# Minibinder variants against an archaeal GMP synthase subunit

The target is GMP synthase [glutamine-hydrolyzing] subunit A, from Archaea.

Target sequence: MRVAVIDLGSQWTHRIWRTLRDLDCESEILPPDVSFSKVADADGLVLSGGAVRMGKGEDSKVSKCHALLDEFKKPVFGVCAGQQFIALHYGGSVAPAKMPEYGNTELTIIEPDDLFAGLPRKFTVWASHNDEVTKAPGFELLASSPDCKWHAFKHAKKPLYGTLFHPEVAHSQHGEEIYANFVKVCRR

Starting binder sequence: SGYEDLSEEEKEAYAAYMEMAQSALAYVQDRYDSEENLERLIELLRKFAPEYAEFFEEKLRRGDYEAYKELYEILFRRFQRLLRKARQ

Structure prediction before any mutation:
Amino acid sequence: MRVAVIDLGSQWTHRIWRTLRDLDCESEILPPDVSFSKVADADGLVLSGGAVRMGKGEDSKVSKCHALLDEFKKPVFGVCAGQQFIALHYGGSVAPAKMPEYGNTELTIIEPDDLFAGLPRKFTVWASHNDEVTKAPGFELLASSPDCKWHAFKHAKKPLYGTLFHPEVAHSQHGEEIYANFVKVCRR
Amino acid sequence: SGYEDLSEEEKEAYAAYMEMAQSALAYVQDRYDSEENLERLIELLRKFAPEYAEFFEEKLRRGDYEAYKELYEILFRRFQRLLRKARQ
Repeated sequence: MRVAVIDLGSQWTHRIWRTLRDLDCESEILPPDVSFSKVADADGLVLSGGAVRMGKGEDSKVSKCHALLDEFKKPVFGVCAGQQFIALHYGGSVAPAKMPEYGNTELTIIEPDDLFAGLPRKFTVWASHNDEVTKAPGFELLASSPDCKWHAFKHAKKPLYGTLFHPEVAHSQHGEEIYANFVKVCRR
Repeated sequence: SGYEDLSEEEKEAYAAYMEMAQSALAYVQDRYDSEENLERLIELLRKFAPEYAEFFEEKLRRGDYEAYKELYEILFRRFQRLLRKARQ
């Protein structure tokens, strides 16, 4: 099982990689301009977070990821900036957050789907974001916080998942289980 | 919310303090950081908190865990003040 990590510049990209390794995945951290040929045999991708302000038009700094998402048809999980990039790629909108979150926030599961299978309806996660998804056509809402509606989503027809919060961070409850659920999707 | 009433300078500082605190916390949790992340942390310190850049930079470059921990606590407290103002 190979799940590659596409590094959008997160301080926690190595934690994503470590979590996948602990789940018995072969994993490599790759730049956002990686060619499809380098990931063609991967069973899934994780897009990390980063300081890129998707709500201020900075998605151009990682524009090579558009070609990657067009060509890669297996599961993709976007975290924070990675979630926002997926939303933009599929015709959604991202704007500066109405209330930027930093630290512990309560996540409410609206629809567990595969990503939150077996998890409680409410638990504490670590958020660190200045932008938020405002429109996500073709995506289903999976989870929200009091300050942010689109804390997690899944595409209605494609195996594309996203969370605004950071499941790889130790302060996020059930983070390892969330990544395990994604890896399970990749094994299908 | 009070966040929308912040000046552009205050919003920039808010985002910078969030990023600096996140970077310091990541080191405290994992005991290592990439060269890119360290240089970014120092760049932000020099711009937004130059007094801390002068005090901490050498310690951070040599991987001083207690310095990262102290820096995180300082940055988190400052960020908490900004966060409370934003939520009014």

All structures and binding outcomes here are computed predictions, not laboratory measurements.

Step 1. Q: Binder N37 in helix 2 rests against target Q11, and binder F79 in helix 4 against target Y102. What does N37H + F79V do?

A: It brings a large predicted gain and becomes the parent sequence, on which the next mutations are made. Both positions keep their partners, while binder L25 now meets target W12 and binder Q80 hydrogen-bonds to the backbone of target Y102. The smaller valine may let the helices settle closer, but neither mutation can be credited alone.

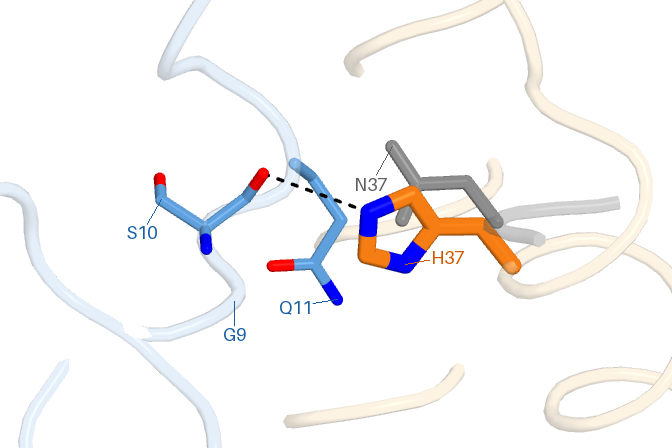
N37H beside target G9, S10 and Q11, with the old side chain gray, the new one orange and target residues blue. These views use one predicted model apiece and draw its polar contacts as dashes; some don't hold up in repeat predictions, and the text doesn't count them.

Step 2. Q: Binder R87 in helix 4 lies against target M99 and forms a salt bridge with target D147. How does R87V fare?

A: The predicted loss is large, so the parent sequence stays. Valine makes no lasting contact, and binder A26 and L83 lose target W12 and M99, respectively. Arginine's reach and positive charge probably both matter here.

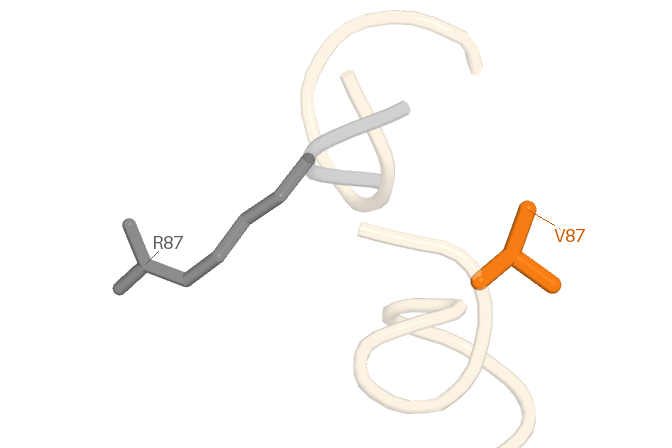
R87V, with the old binder superimposed on the new pose and no target residue near enough to draw.

Step 3. Q: In helix 1, binder Q22 hydrogen-bonds to target Q11 and S128, touches target W12, and bonds through its backbone to target Y102. What follows from Q22N?

A: A large predicted gain follows, and the mutation is kept. Asparagine sits against target Q11 and Y102, and its side chain hydrogen-bonds to target Y102 and S128. Binder Y3 and Y14 also gain hydrogen bonds to the target backbone at K98 and H129, respectively. An amide one carbon shorter seems to fit this polar spot better.

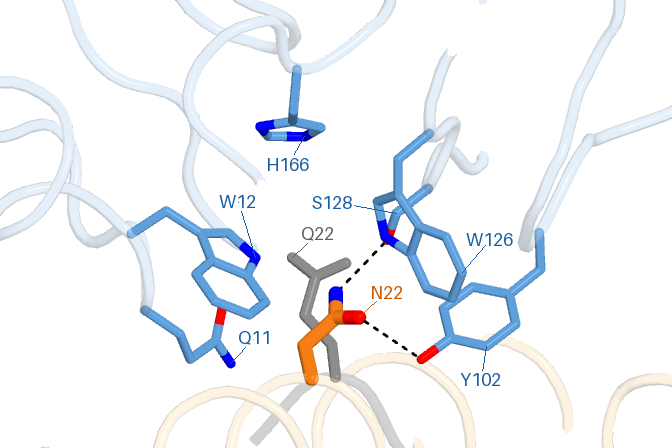
Q22N among target Q11, W12, Y102, W126 and S128.

Step 4. Q: Binder A15 in helix 1 only grazes target R53 and N130, while binder Y32, in a loop, leans on target H14. What about A15E + Y32F?

A: The pair gives a predicted loss and is dropped. Glutamate forms a salt bridge with target R53, but phenylalanine finds no steady partner, and binder M18 loses target S128 and H129. The new charge pair apparently cannot offset the lost packing.

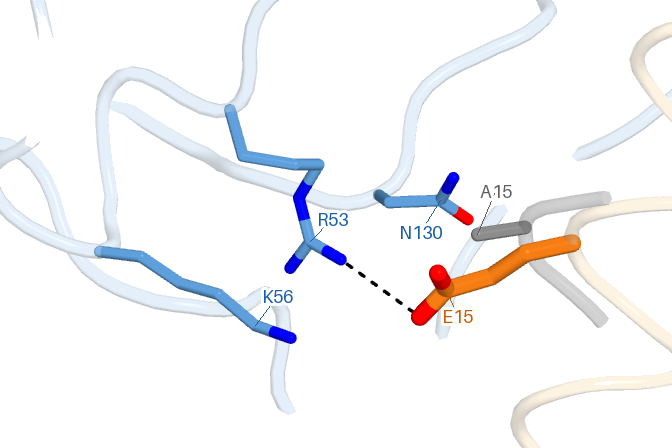
A15E near target R53, K56 and N130.

Step 5. Q: Binder L25 in helix 1 nestles among target W12, W126 and H171. What happens with L25K?

A: There is a large predicted loss, leaving the parent sequence unchanged. The binder can no longer be placed reliably on the target, so its contacts cannot be read. A likely cause is the cost of burying a charge among aromatic rings.

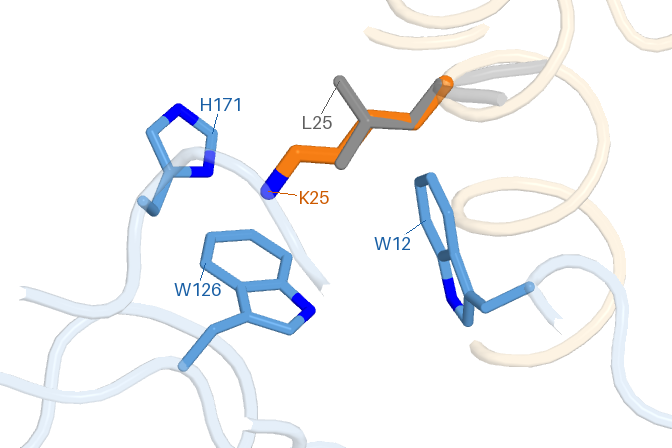
L25K superimposed on the earlier design's pose, with target W12, W126 and H171.

Step 6. Q: Binder A21 in helix 1 touches target Y102, and binder R87 engages target M99 and D147. How does A21L + R87P compare with the parent sequence?

A: It shows a predicted loss and is set aside. Leucine still touches target Y102, but binder N22 loses its side-chain hydrogen bond to that tyrosine, and proline holds no stable contact. Losing the salt bridge could suffice, as step 2 suggests, so leucine's own effect is unclear.

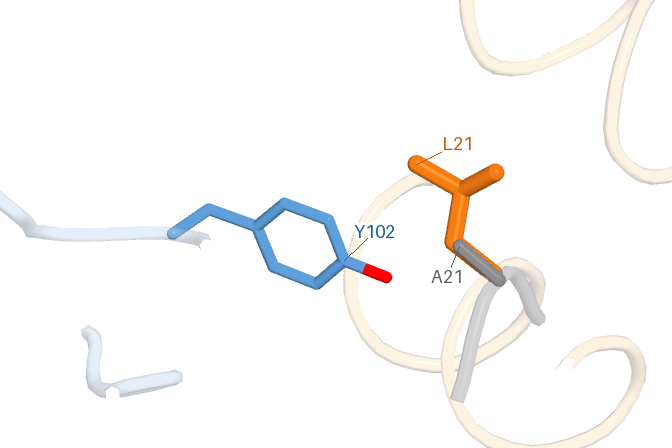
A21L next to target Y102.

Step 7. Q: Binder A26 in helix 1 lies against target W12. What does A26H change?

A: A large predicted loss keeps it out of the parent sequence. Histidine still meets target W12, but the hydrogen bonds to the target backbone at K98 and H129 disappear, and binder Q29 picks up target E168 and V169. The bulkier ring probably shifts the helix where a methyl group fits closely.

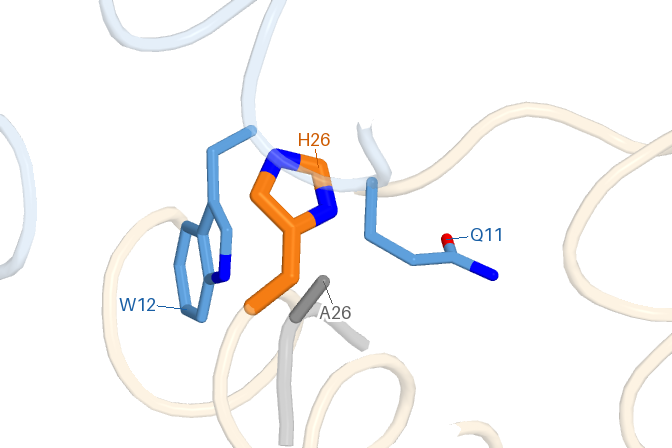
A26H with target Q11 and W12.

Step 8. Q: Binder M18 in helix 1 contacts target Y102, S128 and H129. Binder H37 touches target Q11 and hydrogen-bonds to the backbone of target S10. What comes of M18Q + H37N?

A: The result is a predicted loss, and neither mutation is kept. Glutamine retains target Y102 and bonds to target N130 but gives up the other two partners, while asparagine has no consistent contact. Reduced packing at either site could be responsible.

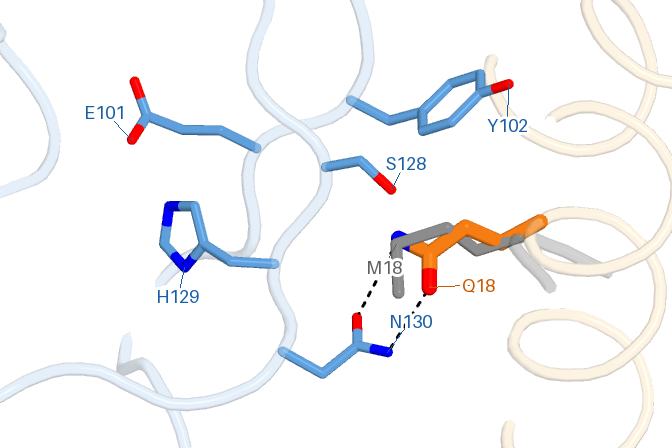
M18Q amid target Y102, S128, H129 and N130.

Step 9. Q: In helix 4, binder V79 touches target Y102, and binder R87 reaches target M99 and D147. What is the effect of V79W + R87Y?

A: The parent sequence stays, as the predicted loss is large. Tryptophan keeps target Y102, but binder Q80 loses its bond to that residue's backbone. The new tyrosine merely brushes target M99 and cannot form the salt bridge. Both the missing charge and the added bulk may contribute.

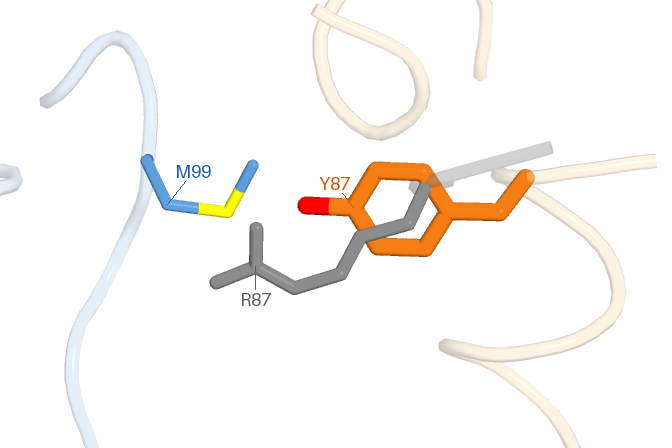
R87Y near target M99, with the old binder superimposed on the new pose.

Step 10. Q: Binder Y14 in helix 1 contacts target P100 and N130 and bonds to the backbone of target H129. Binder Y72 in helix 4 only skims target Y102 and W126. How does Y14L + Y72F fare?

A: With a predicted gain, it becomes the parent sequence. Leucine keeps only target P100, and phenylalanine remains peripheral. Binder Y3 adds target P96, and binder M18 regains target N130. A smaller residue at position 14 may help its neighbors pack, though the two mutations are not tested separately.

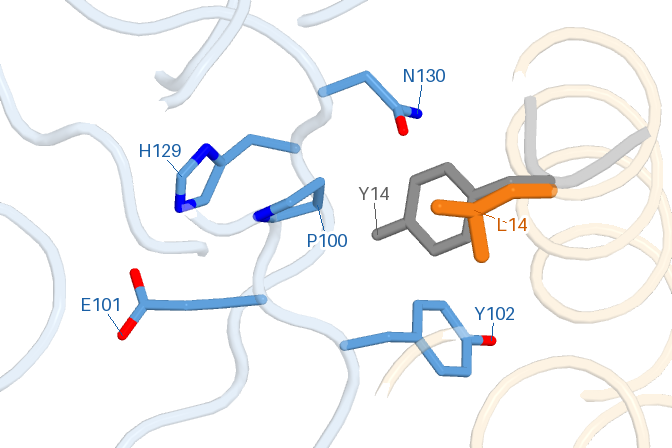
Y14L with target P100, Y102, H129 and N130.

Step 11. Q: Binder Q29 in helix 1 hydrogen-bonds to target H171. What does Q29E do?

A: The prediction is essentially unchanged, and the parent sequence keeps glutamine. Glutamate preserves the bond, plausibly because either side chain can offer an oxygen to histidine. Binder L25 loses target W12 and H171, while binder N22 gains target W12.

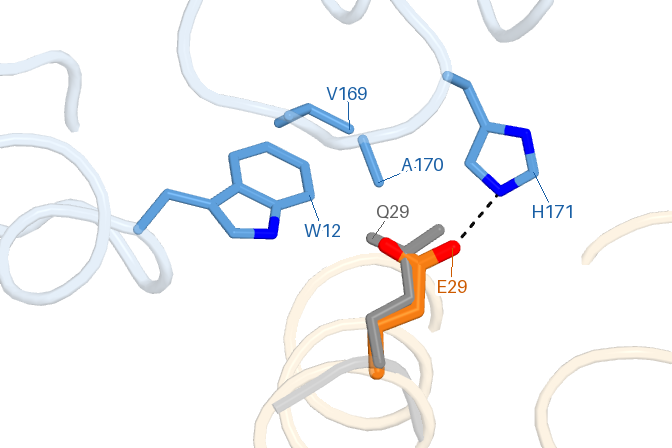
Q29E beside target W12, V169, A170 and H171.

Step 12. Q: In helix 4, binder F76 rests on target Y102 and binder L83 on target P100. What happens with F76I + L83R?

A: This pair yields a predicted loss and is not carried forward. Isoleucine still meets target Y102, and arginine bonds to the backbone of target P100. Binder L25 loses target W12, and binder D30 its hydrogen bond to target H14. Poorer nonpolar packing from either mutation is a possible cause.

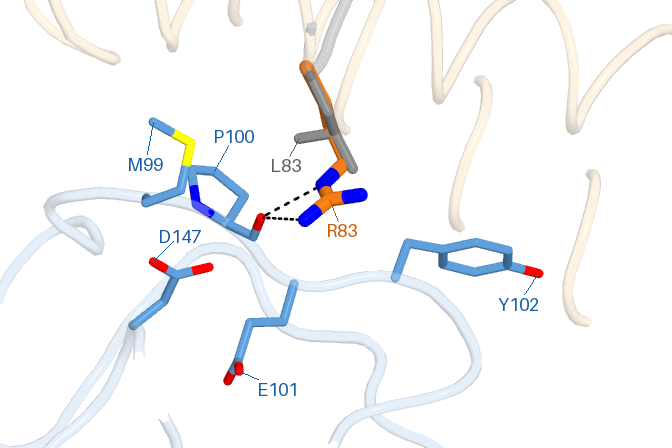
L83R near target M99, P100, Y102 and D147.

Step 13. Q: Binder N22 touches target Q11 and Y102 and hydrogen-bonds to target Y102 and S128. What about N22S?

A: Predicted binding stays about level, so asparagine remains. Serine keeps the side-chain and backbone bonds to target Y102 but lets go of target Q11 and S128. Together with step 3, this suggests that a short side chain bonding to the tyrosine matters most.

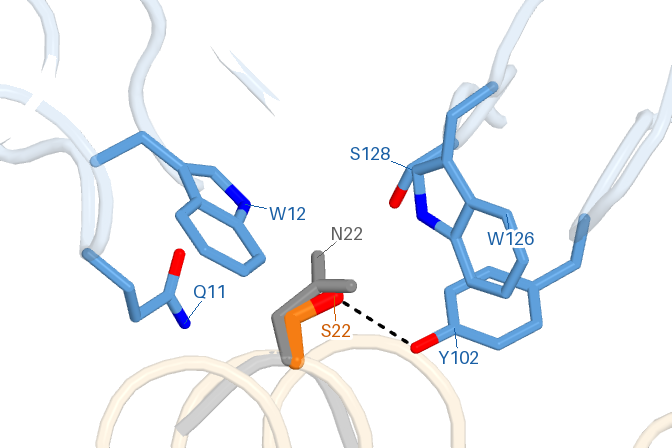
N22S among target Q11, W12, Y102, W126 and S128.

Step 14. Q: Binder Q29 bonds to target H171, and binder F76 lies against target Y102. What follows from Q29R + F76D?

A: A predicted loss leaves the parent sequence in place. Arginine both touches and bonds to target H171. Aspartate trades packing against target Y102 for a hydrogen bond, while binder N22 loses its side-chain bond there. Replacing a ring with a charge may be the cost, although arginine's share is unknown.

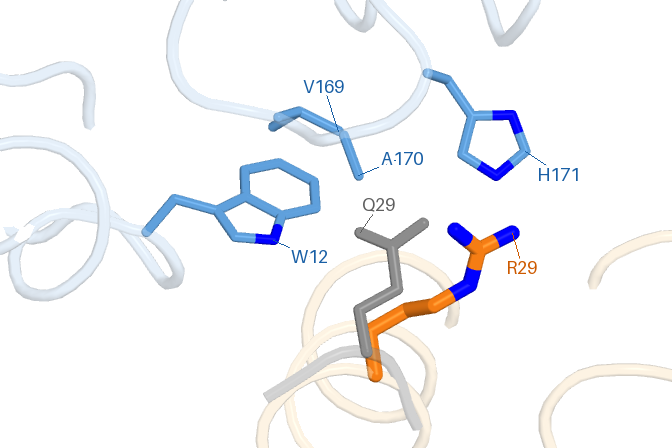
Q29R beside target W12, V169, A170 and H171.

Step 15. Q: Binder L14 and L83, from helices 1 and 4, both contact target P100. How does L14S + L83I compare?

A: It registers a predicted loss and is not adopted. Both positions leave target P100 for target Y102, which isoleucine contacts and serine hardly reaches. Binder Y3 exchanges target P96 and K98 for target M99. Uncovering the proline is a plausible reason, with neither mutation singled out.

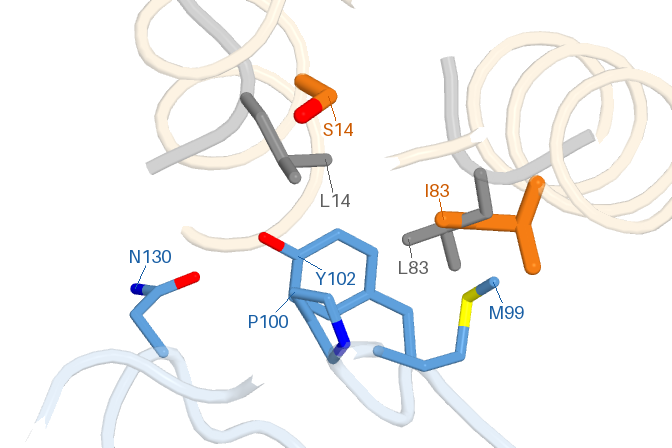
L14S + L83I with target M99, P100, Y102 and N130.

The best design is the parent sequence from step 10. It carries Y14L + Q22N + N37H + Y72F + F79V and shows a large predicted gain over the start, with a confidently modelled interface.

Final binder sequence: SGYEDLSEEEKEALAAYMEMANSALAYVQDRYDSEEHLERLIELLRKFAPEYAEFFEEKLRRGDYEAYKELFEILFRRVQRLLRKARQ

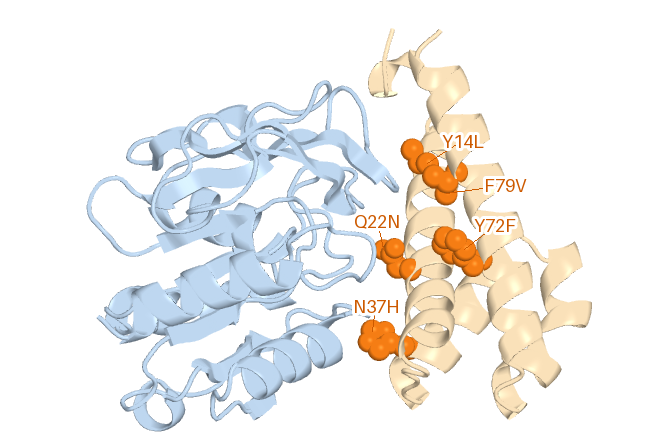
The whole final complex, with the target pale blue, the binder pale orange and side chains that differ from the start as orange spheres.

The predictions favor a binder whose helices 1 and 4 surround target Y102 with nonpolar side chains, here M18, A21, F76 and V79, plus a short hydrogen-bonding residue, asparagine or serine, at position 22. Near target W12 they favor hydrophobic binder L25 and small binder A26, and toward target M99 and D147 the long, positive binder R87. Glutamine and glutamate serve about equally at binder position 29, facing target H171. Paired mutations give less direct support for binder H37 beside target Q11 and for binder L14 and L83 against target P100. The predictions argue most clearly against a charge at binder position 25, bulk at 26 and removing the arginine at 87, and they suggest caution in trading nonpolar packing for a new polar contact.